Designing a minibinder against a DUF982 protein

The target is a DUF982 domain-containing protein from the Rhizobium/Agrobacterium group.

Target sequence: MTTSELKVAVRPLHVEIDGVGRYRQVFSVDDLAALLLGGGWPQSAKADPAFHRALATSLDAMELYIDPETAREAFVRAAHAAGMHVLPDDMAEMRKAG

Starting binder sequence: SIEEIFEAIMIASFDAVLKPLAPLRGLISPEDYVDLAIEGLRAVVRVIREEERRVRRELERRQ

Computed backbone of the complex, before any changes:
């Protein structure tokens, strides 16, 4: 409803969570938390400290306790720990490999 | 540090929300489950951060 209009924006990213080479776009820290808790996040990755920090910082940012950029950085680390690429963050490394 | 302690408490408290909600995963839509989990986790964050503020004020009073 109207409360969704109060989402906390984050510098956009695309995370490889929908399959190899398949990315989902993220615009808010609310989206980050939803992906971490959703069925697409690898279950084995949920034991990693990076997952816990990403969830904690996303929630903190939703409550306006910390800068959304901090949550974004933690999310990228959690995605990497789960074996997922993030764009544009990984573009330089992926271009070098290519 | 106080920040690190309360972050650890917060992370440890996530199970207080997620364990009771786990049975609902098969009973409600995935979207509704995530929304409910997020709202419960946000409530925990608010409690933990309020307690952190209270402790910080007490420590500052005592130097």
């Amino acid at each position: 409803m109207t409360t969704s209009e109060l989402k906390v924006a984050v510098r956009p990213l695309h995370v490889e969570i929908d399959g190899v080479g398949r990315y989902r776009q993220v615009f808010s820290v609310d989206d980050l938390a939803a992906l971490l808790l959703g069925g697409g996040w690898p279950q084995s990755a949920k034991a990693d400290p990076a997952f816990h920090r990403a969830l904690a910082t996303s929630l903190d940012a939703m409550e306006l306790y910390i800068d959304p950029e901090t949550a974004r950085e933690a999310f990228v680390r959690a995605a990497h720990a789960a074996g997922m690429h993030v764009l544009p963050d990984d573009m330089a490394e992926m271009r070098k490999a290519g | 540090s106080i920040e690190e302690i309360f972050e650890a408490i917060m992370i440890a408290s996530f199970d207080a929300v997620l364990k009771p909600l786990a049975p609902l995963r098969g009973l409600i839509s995935p979207e509704d489950y995530v929304d409910l989990a997020i709202e419960g986790l946000r409530a925990v964050v608010r409690v933990i951060r309020e307690e952190e503020r209270r402790v910080r004020r007490e420590l500052e009073r005592r130097q």

All structures and binding outcomes here are computed predictions, not measurements.

What does Arg49Asn do to the starting binder, whose Arg49 forms a salt bridge with the target's Asp60 and rests against its Tyr65? The mutation is expected to reduce affinity sharply, so the start remains the working design. Asn49 still meets Tyr65 and hydrogen-bonds to Asp60, but a short, neutral amide is probably a poor substitute for a long, charged side chain.

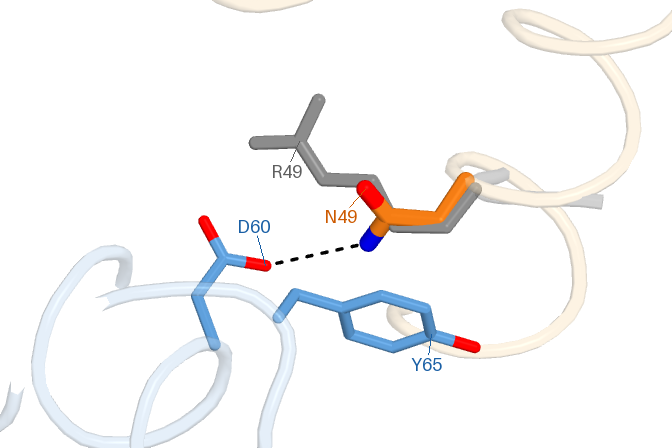
Arg49Asn beside the target's Asp60 and Tyr65, with the old side chain gray, the new one orange and target residues blue. Here and below, any dashes link polar atoms that lie close in one sampled model; only those that persist from model to model count as bonds in the text.

How about Val45Thr, where the binder's valine touches the target's Leu59, Glu63 and Tyr65? This variant ranks higher and becomes the working design. Thr45 keeps Leu59 and Tyr65 and trades Glu63 for Asp60, while the binder's Met10 and Phe14 gain contacts with the target's Ala56 and His52, respectively. Threonine is shaped like valine, and its hydroxyl may better suit a spot bordered by acidic groups.

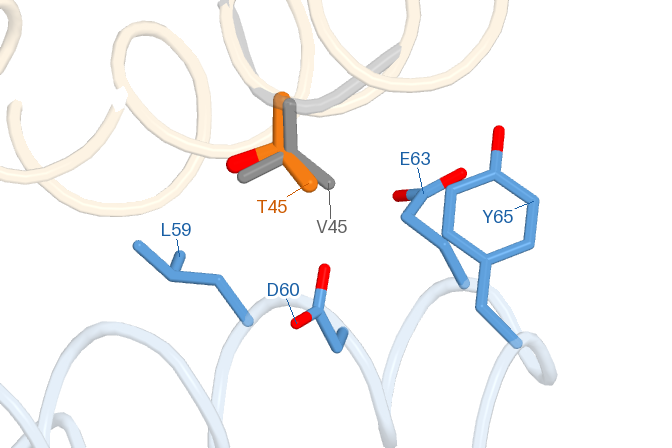
Val45Thr with the target's Leu59, Asp60, Glu63 and Tyr65.

Does Asp15Glu matter, given that the binder's Asp15 has no steady contact with the target? It scores about level with the working design and is not kept. The longer glutamate only grazes the target's His52, and the new contacts of the binder's Met10 and Phe14 slip away.

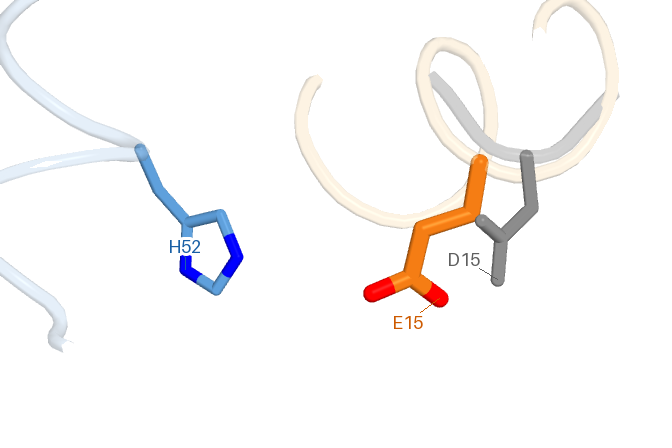
Asp15Glu near the target's His52.

What comes of pairing Ile11Leu with Glu50Arg, when the binder's Ile11 leans on the target's His52 and its Glu50 makes no lasting contact? The pair is expected to enhance affinity, and both mutations enter the working design. Leu11 stays on His52, Arg50 stays clear of the target, and the binder's Arg42 now reaches the target's Leu59. Leucine may fit better, or the added positive charge may suit this acidic face, but neither mutation can be credited alone.

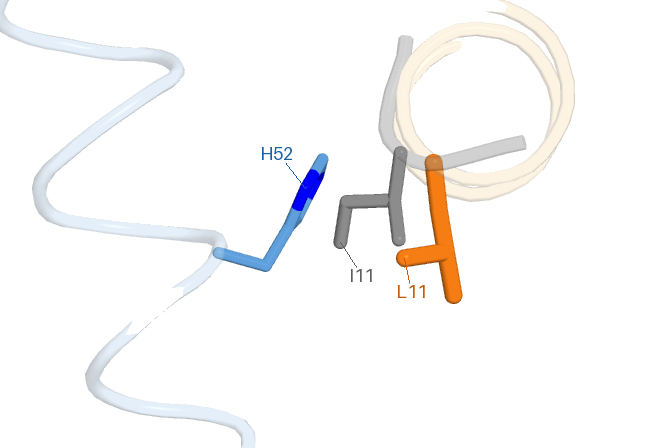
Ile11Leu against the target's His52.

What about Ile38Trp with Leu41Phe? The binder's Ile38 sits on the target's Ala33 and Met62, and its Leu41 on Leu37, Leu55 and Leu59. The variant scores far below the working design. The model cannot place the binder with confidence, so new contacts are unknown. One or both rings may be too bulky for this hydrophobic patch.

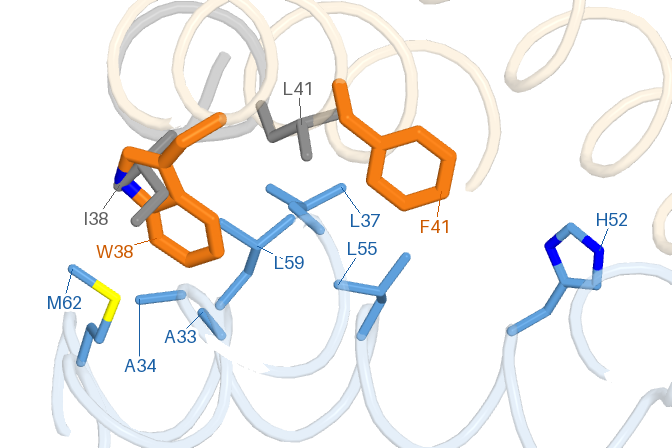
Ile38Trp and Leu41Phe with the target's Ala33, Ala34, Leu37, His52, Leu55, Leu59 and Met62.

How do Leu11Glu and Arg49Tyr fare, replacing the binder's leucine on the target's His52 and its arginine on Asp60 and Tyr65? Together they rank much lower. Glu11 still touches His52 and Tyr49 lies against Tyr65, but the Asp60 salt bridge is gone. That echoes Arg49Asn, although Glu11 could share the blame.

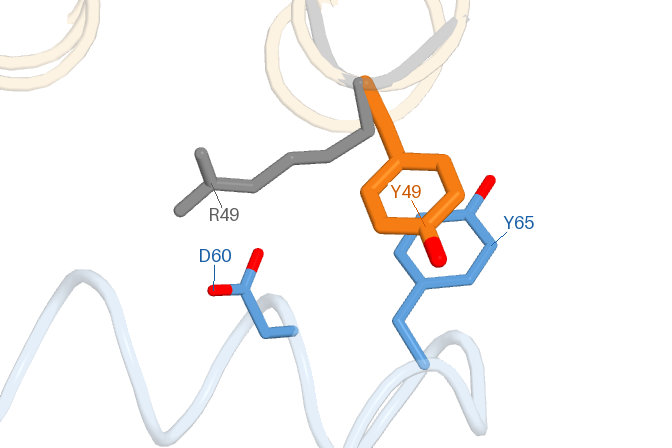
Arg49Tyr beside the target's Asp60 and Tyr65.

What if Leu41Met and Arg46Met go in together? The binder's Leu41 nestles among the target's Leu37, Leu55 and Leu59, and its Arg46 forms a salt bridge with Glu63. A large drop in affinity is predicted. Both methionines keep the same neighbors, but the bridge disappears, and the binder's Phe14 and Arg42 lose the target's His52 and Leu59, respectively. Either the missing charge or a poorer fit at position 41 could be responsible.

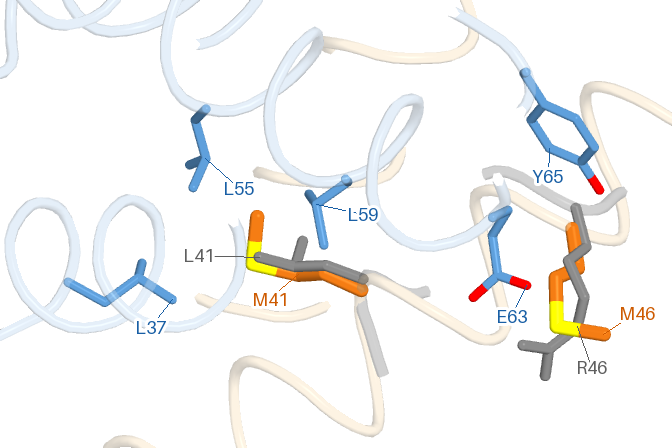
Leu41Met and Arg46Met with the target's Leu37, Leu55, Leu59, Glu63 and Tyr65.

What is the effect of Met10Leu, where the binder's methionine just brushes the target's His52, Ala56 and Asp60? The ranking hardly moves, and Met10 stays. Leu10 only skims Ala56, so both side chains seem to contribute little.

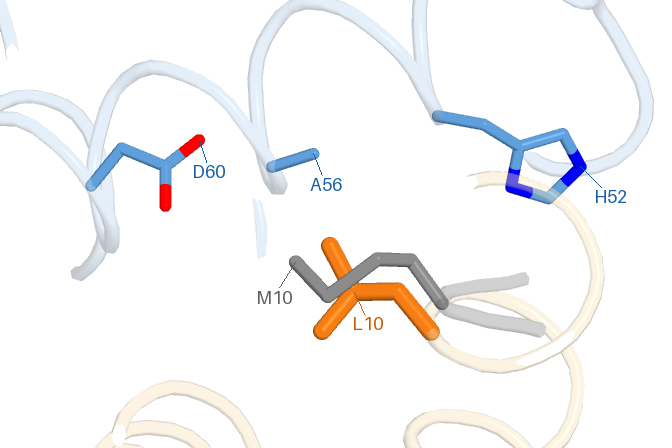
Met10Leu near the target's His52, Ala56 and Asp60.

And Arg46Ile, which replaces the binder arginine that lies along the target's Glu63 and pairs with its charge? Predicted affinity is essentially unchanged, and the mutation is not adopted. Ile46 touches Glu63 without a salt bridge. That bridge therefore looks dispensable, which makes Leu41Met the likelier cause of the double methionine variant's fall.

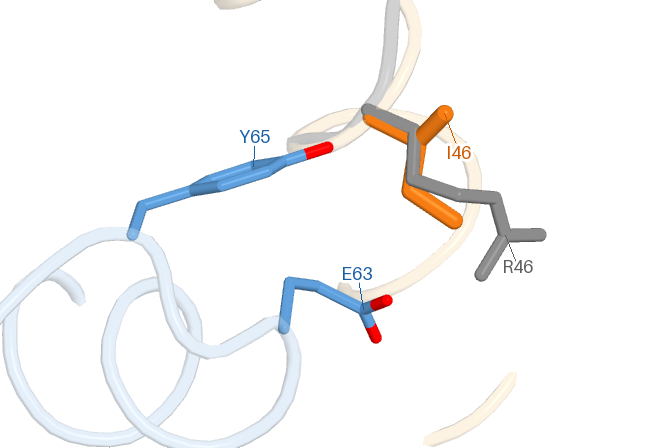
Arg46Ile with the target's Glu63 and Tyr65.

What does Glu7Phe bring, when the binder's Glu7 now makes only glancing contact with the target's His52 and Ala56? It ranks alongside the working design and is set aside. The ring settles against the target's His52, Arg53 and Ala56, but the binder's Phe14 loses His52 and its Arg42 loses Leu59. The gains and losses may cancel.

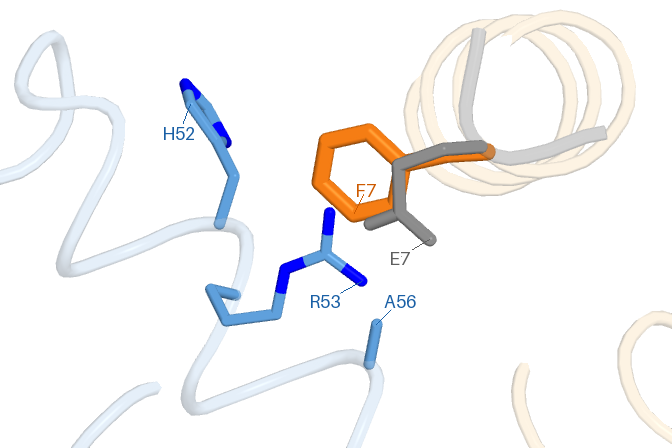
Glu7Phe with the target's His52, Arg53 and Ala56.

Where do Met10Tyr and Arg42Ile lead? The binder's Met10 lightly touches the target's His52, Ala56 and Asp60, while its Arg42 lies over Leu59 and Met62 and forms a salt bridge with Glu63. This variant scores far below the working design. Tyr10 hydrogen-bonds to Asp60, and Ile42 retains all three neighbors without the bridge. The binder's Ile38 and Thr45 also lose the target's Met62 and Leu59, respectively. The lost charge is a plausible cause, though the tyrosine may also disturb the fit.

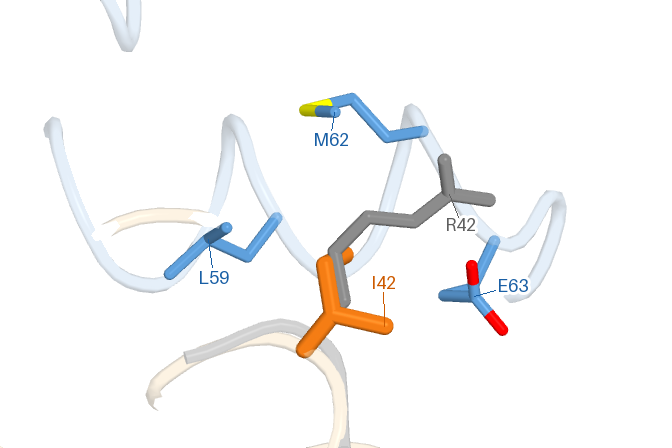
Arg42Ile with the target's Leu59, Met62 and Glu63.

How does Arg42Gln alone affect that binder position and its hold on the target's Leu59, Met62 and Glu63? It is expected to reduce affinity. Gln42 keeps both hydrophobic contacts and offers Glu63 a hydrogen bond in place of the salt bridge. Positive charge thus seems to matter more at binder position 42 than at 46.

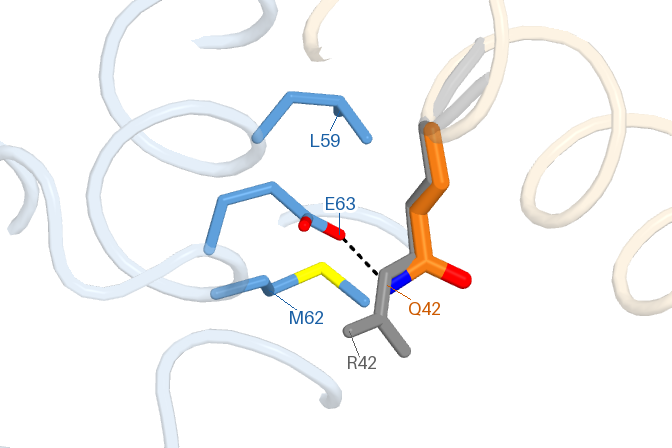
Arg42Gln with the target's Leu59, Met62 and Glu63.

What happens with Leu11His, where the binder's leucine rests on the target's His52? The variant ranks neither higher nor lower, so Leu11 remains. His11 keeps the contact and adds a backbone hydrogen bond with His52. Such a bond may gain little if it merely replaces one to water.

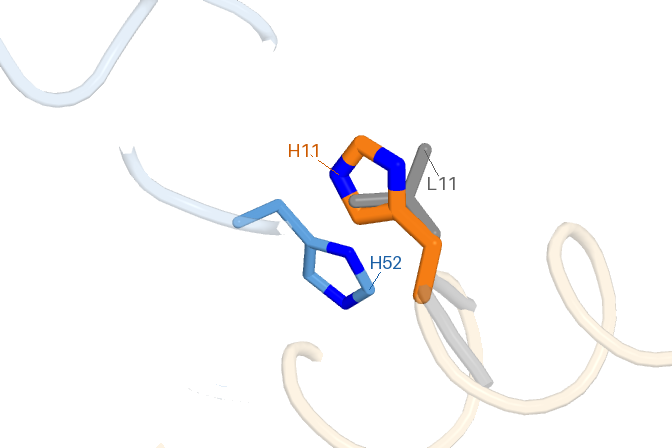
Leu11His against the target's His52.

What if Leu11Ile and Thr45Val restore two starting residues, replacing the binder's leucine on the target's His52 and its threonine on Leu59, Asp60 and Tyr65? The result scores below the working design. Both restored residues keep those partners, but the binder's Phe14 loses His52 and its Arg42 loses Leu59. This agrees with the earlier preference for threonine, without separating the two mutations.

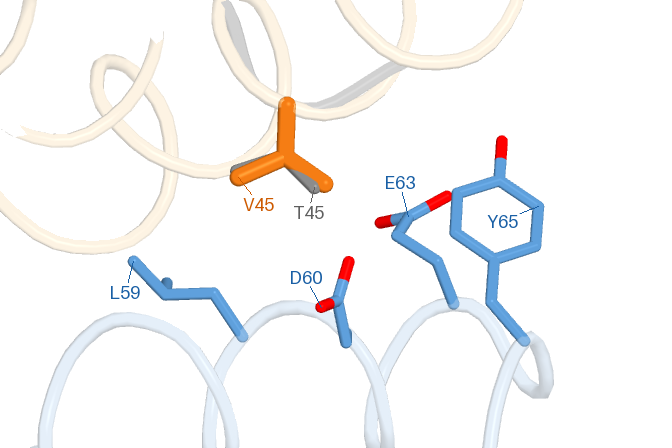
Thr45Val with the target's Leu59, Asp60, Glu63 and Tyr65.

How does Leu11Glu do alongside Phe14Ile? The binder's Leu11 touches the target's His52, and its Phe14 spans His52, Leu55, Ala56 and Leu59. No real change in affinity is predicted, and neither mutation is kept. Glu11 stays on His52 and Ile14 gives up only Leu55. Perhaps in compensation, the binder's Met10 settles onto Ala56 and Leu59, and its Asp15 hydrogen-bonds to His52. Since Glu11 is tolerated here, Arg49Tyr probably drove the loss in their earlier pairing.

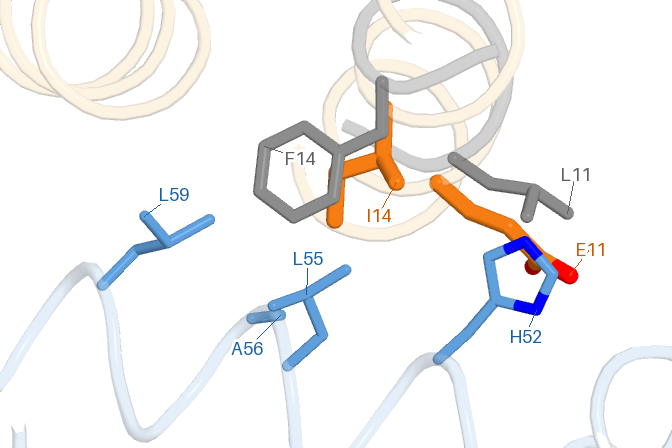
Phe14Ile and Leu11Glu with the target's His52, Leu55, Ala56 and Leu59.

What does Thr45Ala do where the binder's threonine meets the target's Leu59, Asp60 and Tyr65? It ranks lower. Ala45 scarcely reaches Leu59 and misses the other two, so a lone methyl group appears too small to fill the space.

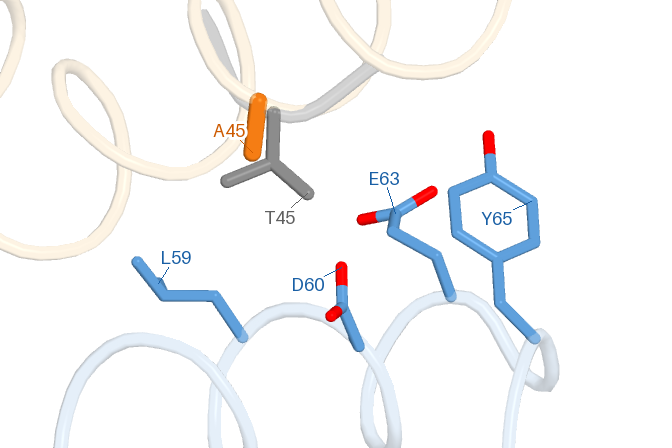
Thr45Ala with the target's Leu59, Asp60, Glu63 and Tyr65.

And Thr45Arg, at that same binder position among the target's Leu59, Asp60 and Tyr65? This mutation is expected to reduce affinity greatly. Arg45 keeps Leu59 and gains a salt bridge with Asp60, but loses Tyr65. It may crowd a site suited to a compact residue, or compete with the binder's Arg49 for Asp60.

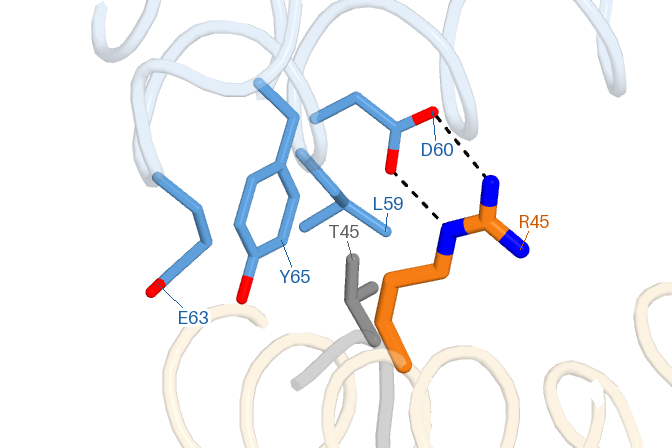
Thr45Arg with the target's Leu59, Asp60, Glu63 and Tyr65.

What about Arg25Lys, when the binder's Arg25 hydrogen-bonds to the backbone of the target's Leu37 and sits near its positively charged Lys46? The variant scores about the same and is not carried forward. Lys25 loses the hydrogen bond and remains near Lys46, suggesting that the bond adds little.

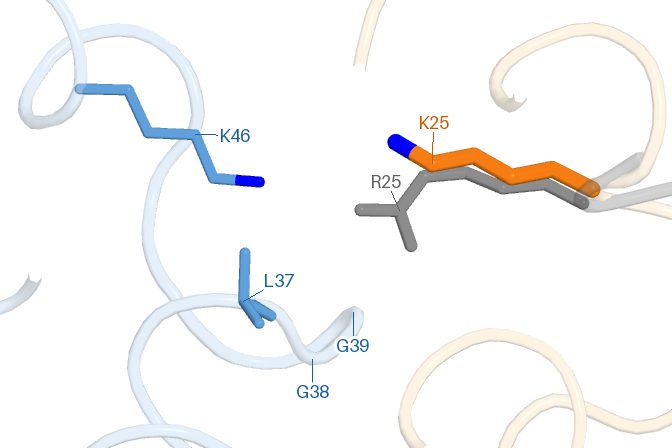
Arg25Lys with the target's Leu37, Gly38, Gly39 and Lys46.

The best design overall carries Ile11Leu, Val45Thr and Glu50Arg. It ranks far higher than the start, and its interface is predicted with confidence.

Final binder sequence: SIEEIFEAIMLASFDAVLKPLAPLRGLISPEDYVDLAIEGLRAVTRVIRREERRVRRELERRQ

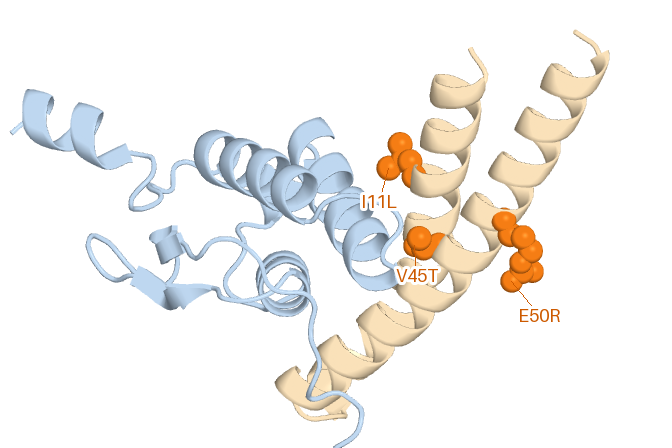
The whole final complex, with the target pale blue, the binder pale orange and side chains that differ from the start as orange spheres.

What, then, does this target want from a binder? The predictions favor a hydrophobic center with positive charge beside it. The binder's Phe14, Leu18, Val34, Ile38 and Leu41 cover the target's nonpolar surface around Leu37, Leu55, Leu59 and Met62. Ile38 and Leu41 look best left as branched aliphatic residues, though they were changed only in paired mutations. Arginine is favored at binder positions 49 and 42, pairing with the target's Asp60 and Glu63, and compact, polar threonine at position 45 between them.

Binder positions 7, 11, 15, 25 and 46 appear more forgiving, position 10 accepts leucine, and position 14 tolerates isoleucine alongside Glu11. The predictions argue against neutral replacements for Arg42 or Arg49, alanine or arginine at 45, aromatic rings at 38 and 41 together, and probably methionine at 41.